Engineer: How does a nanobody grip a site that mixes charged side chains with glycine, proline and aromatic rings? The target is a Tachylectin 2 domain-containing protein from Kitasatospora aureofaciens.

Target sequence: MRGARDRGRVALYTGAGDGWTQVRGATDRVFTSRTTLYATDLTTGDIEQYDRGRGTWTRIGGPGATFAATDDHLYGVSPDHSGVFEYTGANGAWTEIGGPVAP

Starting nanobody: QVQLVESGGGLVRTGGSLRLSCAASGSFSSIYASKWYRQAPGLQREWIATIDSYGRVKYASSVEGRFTGSRENEETVYLYLNNLEPEDTAVYYCEVTLANSFDFYWGQGTQVTVSS

A model of the two together, with the target as the first chain:
């Protein structure tokens, strides 16, 4: 899935020419995986996931120091850098996969 | 295990004031950020304020200028409700996120009722 942030908004590429559809405003960062988008809310810092079927965003976690997406997974570093976590894919649940990291 | 308890709701007259509190306890490092929501009967939950880790507060336009959020310490936040009107009648919920994870927690809510 291909998305881009422009002027605090997020758009999905339609797959044709220069076609883009806006799917979110008020965004700080966007992270793209193979099948979905994640975004951090500009106001709260919450990490959210795009539900393409409903055209809505669901909060899946609070703020983090950083996030990164691979094709299949979303990872985050806790705000205090005390742990690295992998999103389980469901219900806002995260699994700690590593300890403290340098800022 | 984190437990989150809202308190401070009650019945007040139009123009009155209340202080809501939201206290976290259990195994956690500290509150990182918190939000206040409210839900009136038959309506969807409405976001009303966000308090960030630095104590800065953002408000919904419906309450700006009347409500004040603050961070008391690493375990407790407040929402001051001033100049209350009957349309402010709702169950008020606190939600927090922690500094050492991405988990978020809700309290059970506290009822605010504003009489004319």
């Amino acid at each position: 899935m291909r998305g881009a942030r422009d002027r605090g908004r997020v758009a999905l590429y339609t797959g044709a020419g220069d076609g883009w559809t806006q799917v979110r405003g008020a965004t700080d960062r966007v992270f793209t995986s193979r099948t979905t988008l994640y975004a951090t809310d500009l106001t709260t810092g919450d990490i959210e996931q795009y539900d393409r079927g409903r055209g809505t965003w669901t909060r899946i976690g609070g703020p983090g120091a950083t996030f990164a997406a691979t094709d299949d997974h979303l990872y985050g570093v806790s705000p205090d850098h005390s742990g690295v976590f992998e999103y389980t894919g469901a219900n806002g649940a995260w699994t700690e996969i590593g300890g403290p990291v340098a800022p | 295990q984190v437990q989150l308890v809202e308190s401070g709701g009650g019945l007040v007259r139009t123009g009155g004031s209340l202080r809501l509190s939201c206290a976290a306890s259990g195994s956690f490092s500290s509150i990182y950020a918190s939000k206040w929501y409210r839900q009136a009967p038959g309506l969807q939950r409405e976001w009303i304020a966000t308090i960030d880790s630095y104590g800065r507060v953002k408000y919904a336009s419906s309450v700006e200028g009347r409500f004040t959020g603050s961070r008391e310490n690493e375990e407790t936040v407040y929402l001051y409700l001033n100049n209350l009107e009957p349309e402010d009648t709702a169950v008020y919920y606190c939600e927090v996120t922690l500094a050492n994870s991405f988990d978020f927690y809700w309290g059970q809510g506290t009822q605010v009722t504003v009489s004319s």

Analyst: It has to accommodate both charged and greasy surfaces. Every structure and change in binding here is computed rather than measured. Numbering runs sequentially along each chain, without an antibody scheme.

Initially, the binder's CDR3 loop lays Phe102 on a patch including target Pro63, Phe67, Phe85 and Trp94, and Phe104 along target Arg59, Ile60 and Gly61. Binder Lys35 pairs with target Asp46, and binder Glu95 with target Arg59. Each trial modifies the incumbent, the best design so far.

Engineer: Weaker or stronger: the binder with K35R in CDR1 and F102Y in CDR3?

Analyst: Neither, as predicted, so the incumbent stays. Binder Arg35 keeps the salt bridge to target Asp46. Tyr102 covers the same patch and adds a hydrogen bond to the target's Val77 backbone. Preserving the charge and the ring seems to preserve the fit.

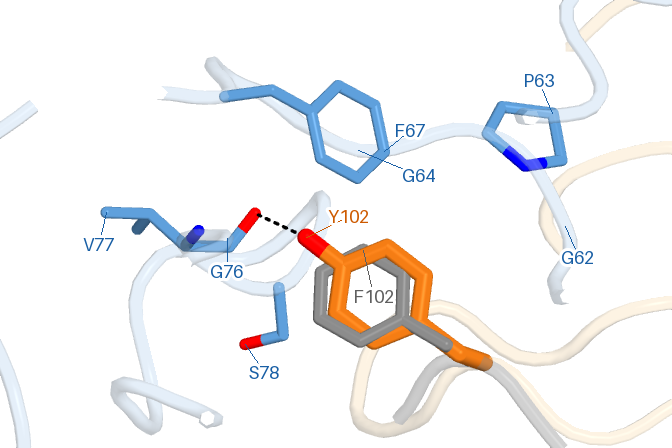
F102Y beside target Pro63, Phe67 and Val77, with the old side chain gray, the new one orange and target residues blue. Here and below, any dashes link polar atoms that lie close in one sampled model; the text follows the consensus of the predictions, so the two can differ.

Engineer: Could L98I and F104A, both in CDR3, give a tighter hold?

Analyst: No, the predicted hold is looser, with no reliable pose. Binder Leu98 only grazes target Pro79, whereas Phe104 covers target Arg59 through Gly61. Alanine's methyl cannot replace that ring, which is the likelier cause.

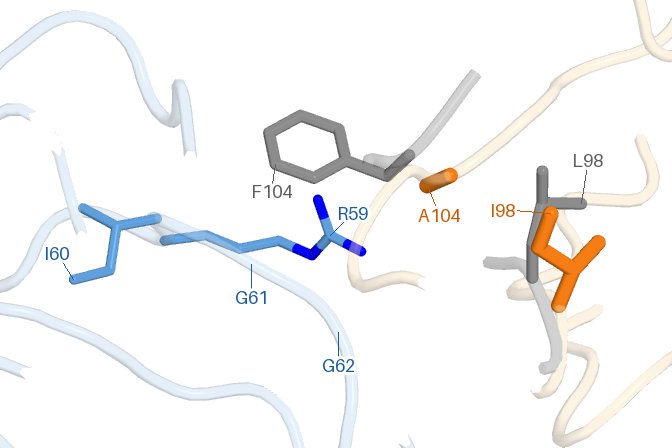
F104A and L98I with target Arg59 through Gly62.

Engineer: What do Y32I in CDR1 and F102D do to affinity?

Analyst: They reduce predicted affinity sharply, and the pose becomes uncertain. The binder loses Tyr32's ring against target Pro63 and Pro79, and offers a carboxylate to Phe102's greasy patch. Burying an unpaired charge is probably costly.

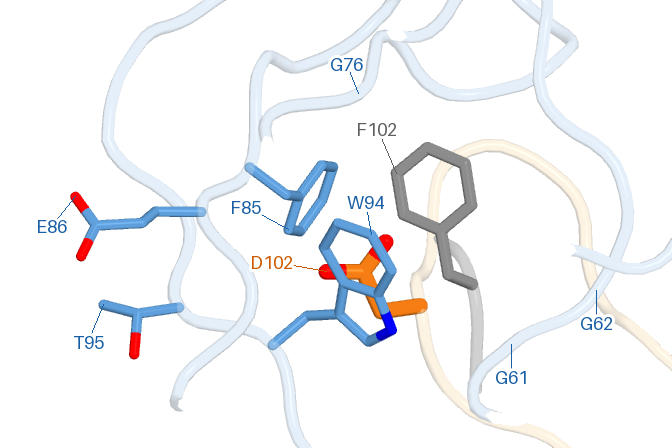
F102D, superposed, near target Phe85 and Trp94.

Engineer: Do D103E and F104Y in CDR3 push affinity up or down?

Analyst: Neither direction, the prediction suggests, and the incumbent stays. Binder Asp103 skims target Gly92, and glutamate finds no steady partner. Tyr104 still lies on target Arg59 and Gly61 and hydrogen-bonds to the Arg59 backbone, so another ring appears acceptable.

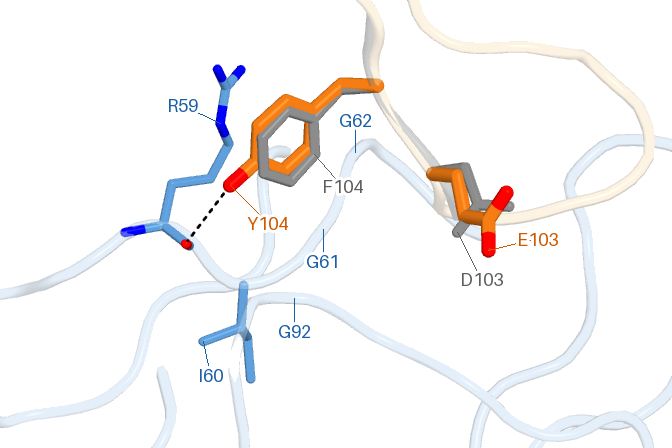
F104Y and D103E with target Arg59 through Gly62, and Gly92.

Engineer: Do A33Y in CDR1 and F104W weaken or strengthen binding?

Analyst: They strengthen predicted binding, making a new incumbent. Binder Ala33 has no steady contact, but tyrosine reaches target Thr44 and Pro63. Trp104 covers the same residues as phenylalanine with a broader ring. Binder Lys35, Trp47 and Thr50 also gain contacts at target Thr43 and Thr44. Either mutation could be responsible.

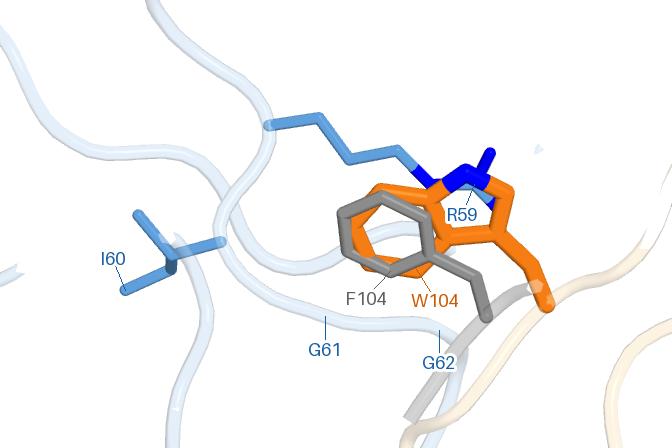
F104W against target Arg59 through Gly62.

Engineer: By your best estimate, do N100D and F102L in CDR3 strengthen, weaken or preserve binding?

Analyst: They weaken it greatly, by this computed estimate, leaving no dependable pose. Leucine is greasy but lacks the flat face of the binder's Phe102. Binder Asn100 brushes target Asp80, so an acid there might also be repelled.

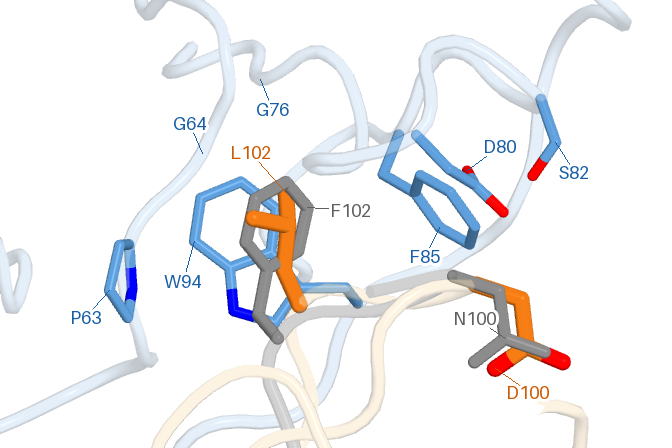
F102L and N100D near target Asp80, Phe85 and Trp94.

Engineer: Weaker or stronger with F28L in CDR1 and Y54D in CDR2?

Analyst: Stronger in the prediction, and both mutations join the incumbent. Neither position steadily touches the target, before or after. Elsewhere, binder Tyr33 gains hydrogen bonds to target Asp46 and Arg59, while binder Lys35 loses its contacts with target Thr44 and Asp46. That exchange does not clearly explain the gain.

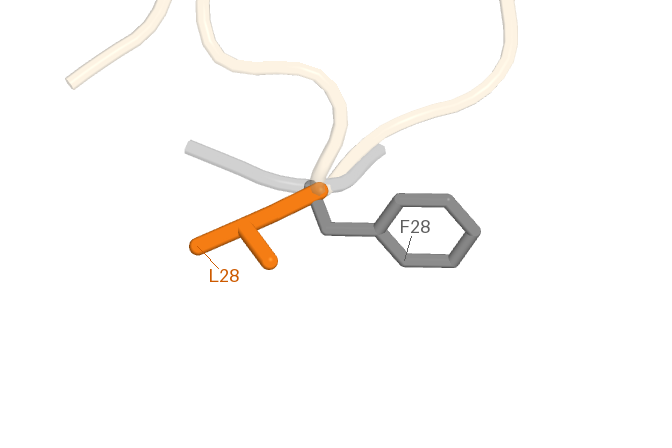
F28L, superposed, with no target residue near enough to draw.

Engineer: Could Y32G and E95K, in CDR1 and CDR3, tighten the hold?

Analyst: No, the modelled hold is much looser, without a trustworthy pose. Glycine strips away the binder ring that rests on target Pro63 and Pro79. Lysine replaces the acid paired with target Arg59, presumably turning attraction into repulsion.

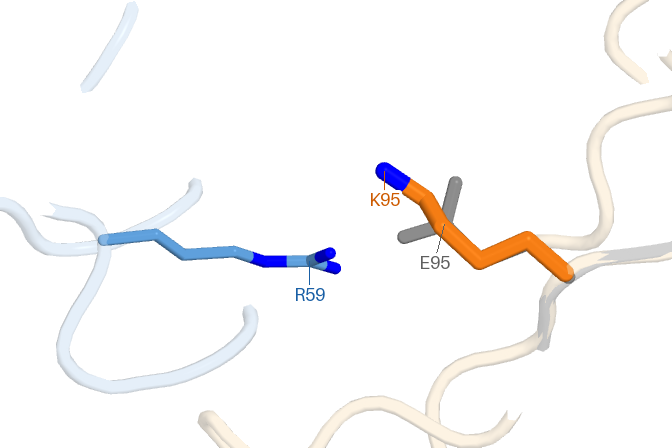
E95K, superposed, beside target Arg59.

Engineer: What do E95S and L98I do to affinity?

Analyst: They cut predicted affinity heavily, and the binder sits differently. Its Ser95 and Ile98 make no steady contact. Losing the salt bridge to target Arg59 may be enough, even without repulsion, but L98I appears in an earlier setback too and could contribute.

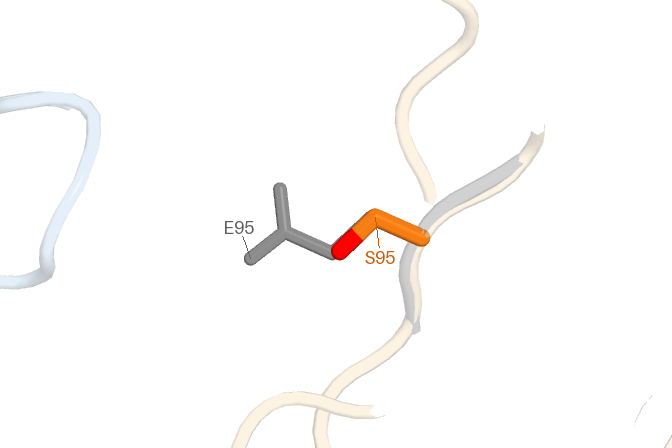
E95S, superposed, with no target residue near enough to draw.

Engineer: Up or down with Y33L and, in CDR3, T97H?

Analyst: Down, by prediction, with a changed pose. Binder Leu33 keeps none of tyrosine's contacts with target Thr44, Asp46, Arg59 and Pro63, and it has no hydroxyl for hydrogen bonding. Binder position 97 leaves target Pro63 for Phe85.

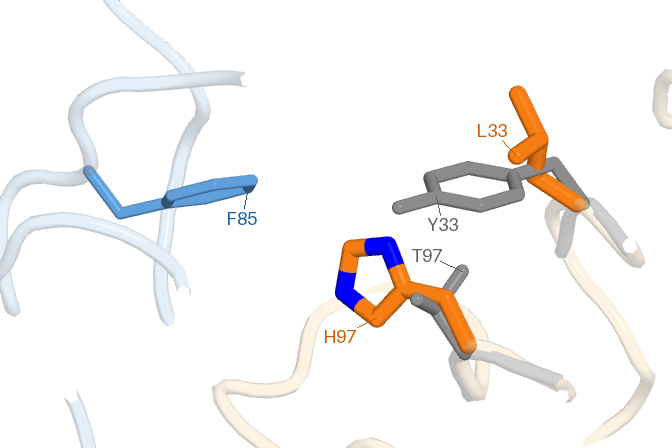
Y33L and T97H, superposed, with target Phe85.

Engineer: Do T97H and L98F weaken or strengthen binding?

Analyst: They weaken predicted binding considerably. Binder His97 again trades target Pro63 for Phe85, and Phe98 finds no steady partner. Binder Tyr33 loses its hydrogen bond to target Arg59, and Trp104 slips off target Ile60. Histidine may be too bulky here, though it never appears alone.

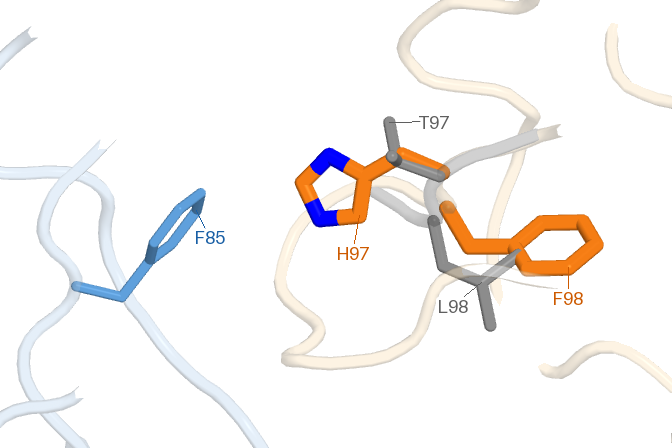
T97H and L98F, superposed, with target Phe85.

Engineer: What is your estimate for Y32K and, in CDR3, A99E?

Analyst: Much weaker predicted binding, in a different pose. Binder Lys32 pairs with target Glu96, abandoning Pro63 and Pro79. Binder Ala99 has a backbone hydrogen bond with target Asp80, which Glu99 loses, perhaps because the acids repel. A new salt bridge need not repay lost contacts.

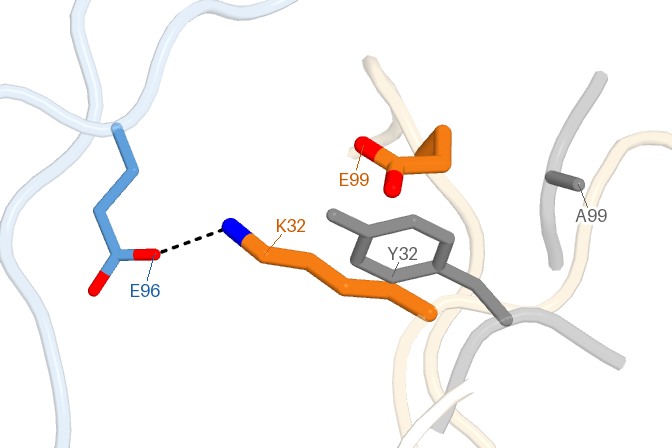
Y32K and A99E, superposed, with target Glu96.

Engineer: Weaker or stronger with T97D?

Analyst: Stronger, as computed, and it becomes the incumbent. As a lone mutation, it earns the credit. Binder Asp97 keeps threonine's contact with target Pro63 and adds a salt bridge to target Arg59, which plausibly outweighs having target Asp46 nearby. Binder Lys35 regains target Thr44 and Asp46, while Tyr33 releases target Asp46 and Arg59.

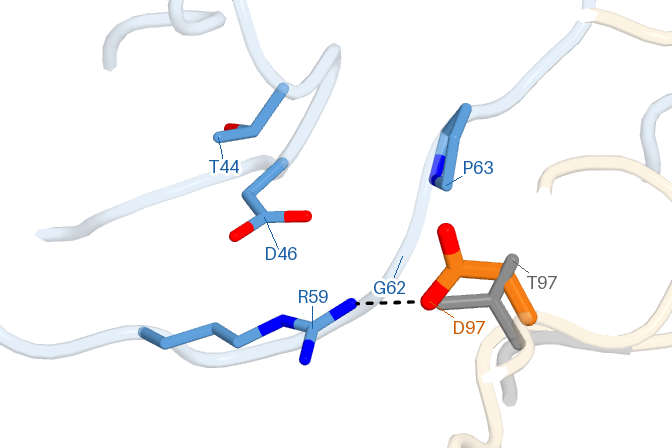
T97D among target Thr44, Asp46, Arg59 and Pro63.

Engineer: Could T50E in CDR2 and S101T in CDR3 give a tighter hold?

Analyst: No, a far looser one is expected, with the pose in doubt. Binder Thr50 hydrogen-bonds to the target's Thr43 backbone, a job that a long, charged glutamate may do poorly. Binder Ser101 lightly touches target Ser78 and Phe85, where an extra methyl could crowd.

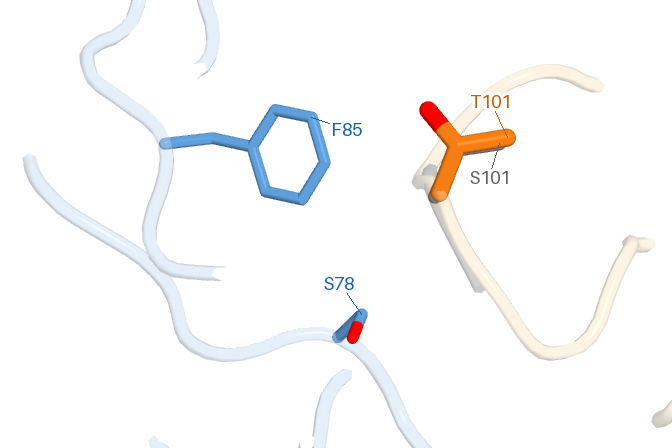
S101T beside target Ser78 and Phe85.

Engineer: What do E95L and F102P do to affinity?

Analyst: They reduce predicted affinity severely, and no convincing pose emerges. Leucine cannot form the binder's Glu95 salt bridge with target Arg59. Proline removes the Phe102 ring and its backbone NH, potentially disrupting the main-chain hydrogen bond with target Gly62.

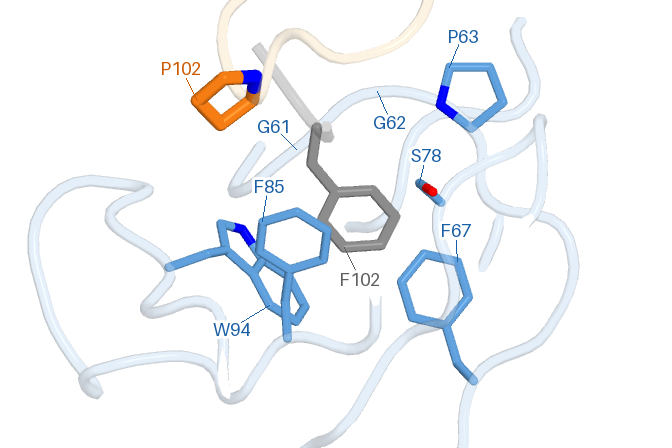
F102P, superposed, near target Gly62, Phe67, Phe85 and Trp94.

Engineer: Do K35N and W104L push affinity up or down?

Analyst: Far down, in the prediction. Binder Asn35 still touches target Thr44 but loses the hydrogen bond there and the salt bridge to target Asp46. Leu104 keeps target Arg59 and Gly61 but not Ile60. Binder Thr50 and Lys58 also lose hydrogen bonds to the target's backbone. Both the lost charge and the lost ring may matter.

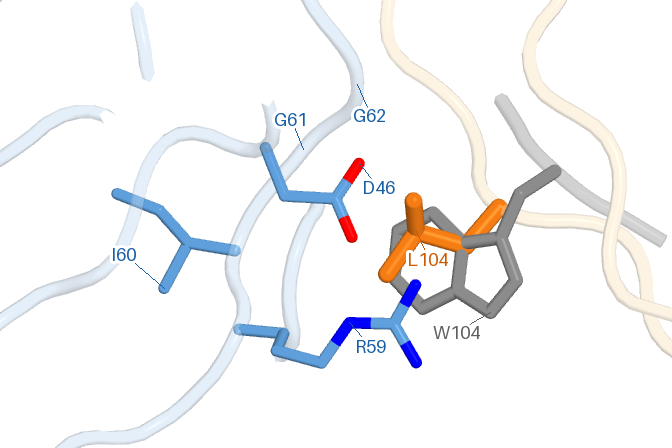
W104L with target Asp46 and Arg59 through Gly62.

Engineer: Which design comes out best overall?

Analyst: The one carrying F28L, A33Y, Y54D, T97D and F104W. Its predicted binding is far better than the start's, with a confidently modelled interface.

Final sequence: QVQLVESGGGLVRTGGSLRLSCAASGSLSSIYYSKWYRQAPGLQREWIATIDSDGRVKYASSVEGRFTGSRENEETVYLYLNNLEPEDTAVYYCEVDLANSFDWYWGQGTQVTVSS

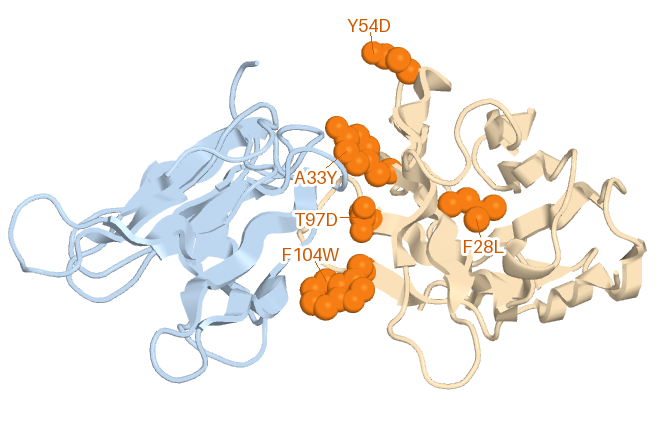
The final complex, target pale blue and binder pale orange, with side chains that differ from the start as orange spheres.

Engineer: What does this target want from a binder?

Analyst: The predictions favor rings on its nonpolar surfaces: phenylalanine or tyrosine at binder position 102, an aromatic at 104, and tyrosines at 32 and 33 around target Pro63. They favor acids at binder 95 and 97 for target Arg59, and lysine or arginine at 35 for target Asp46. Binder Ala99 and Thr50 supply hydrogen bonds to the target's backbone that seem worth keeping.

They argue against replacing those rings with aliphatic or charged side chains, removing the acid at binder 95, and placing histidine at 97 or acids near target Asp80. Most of these lessons come from paired mutations, so the acid at 97 has the most direct support.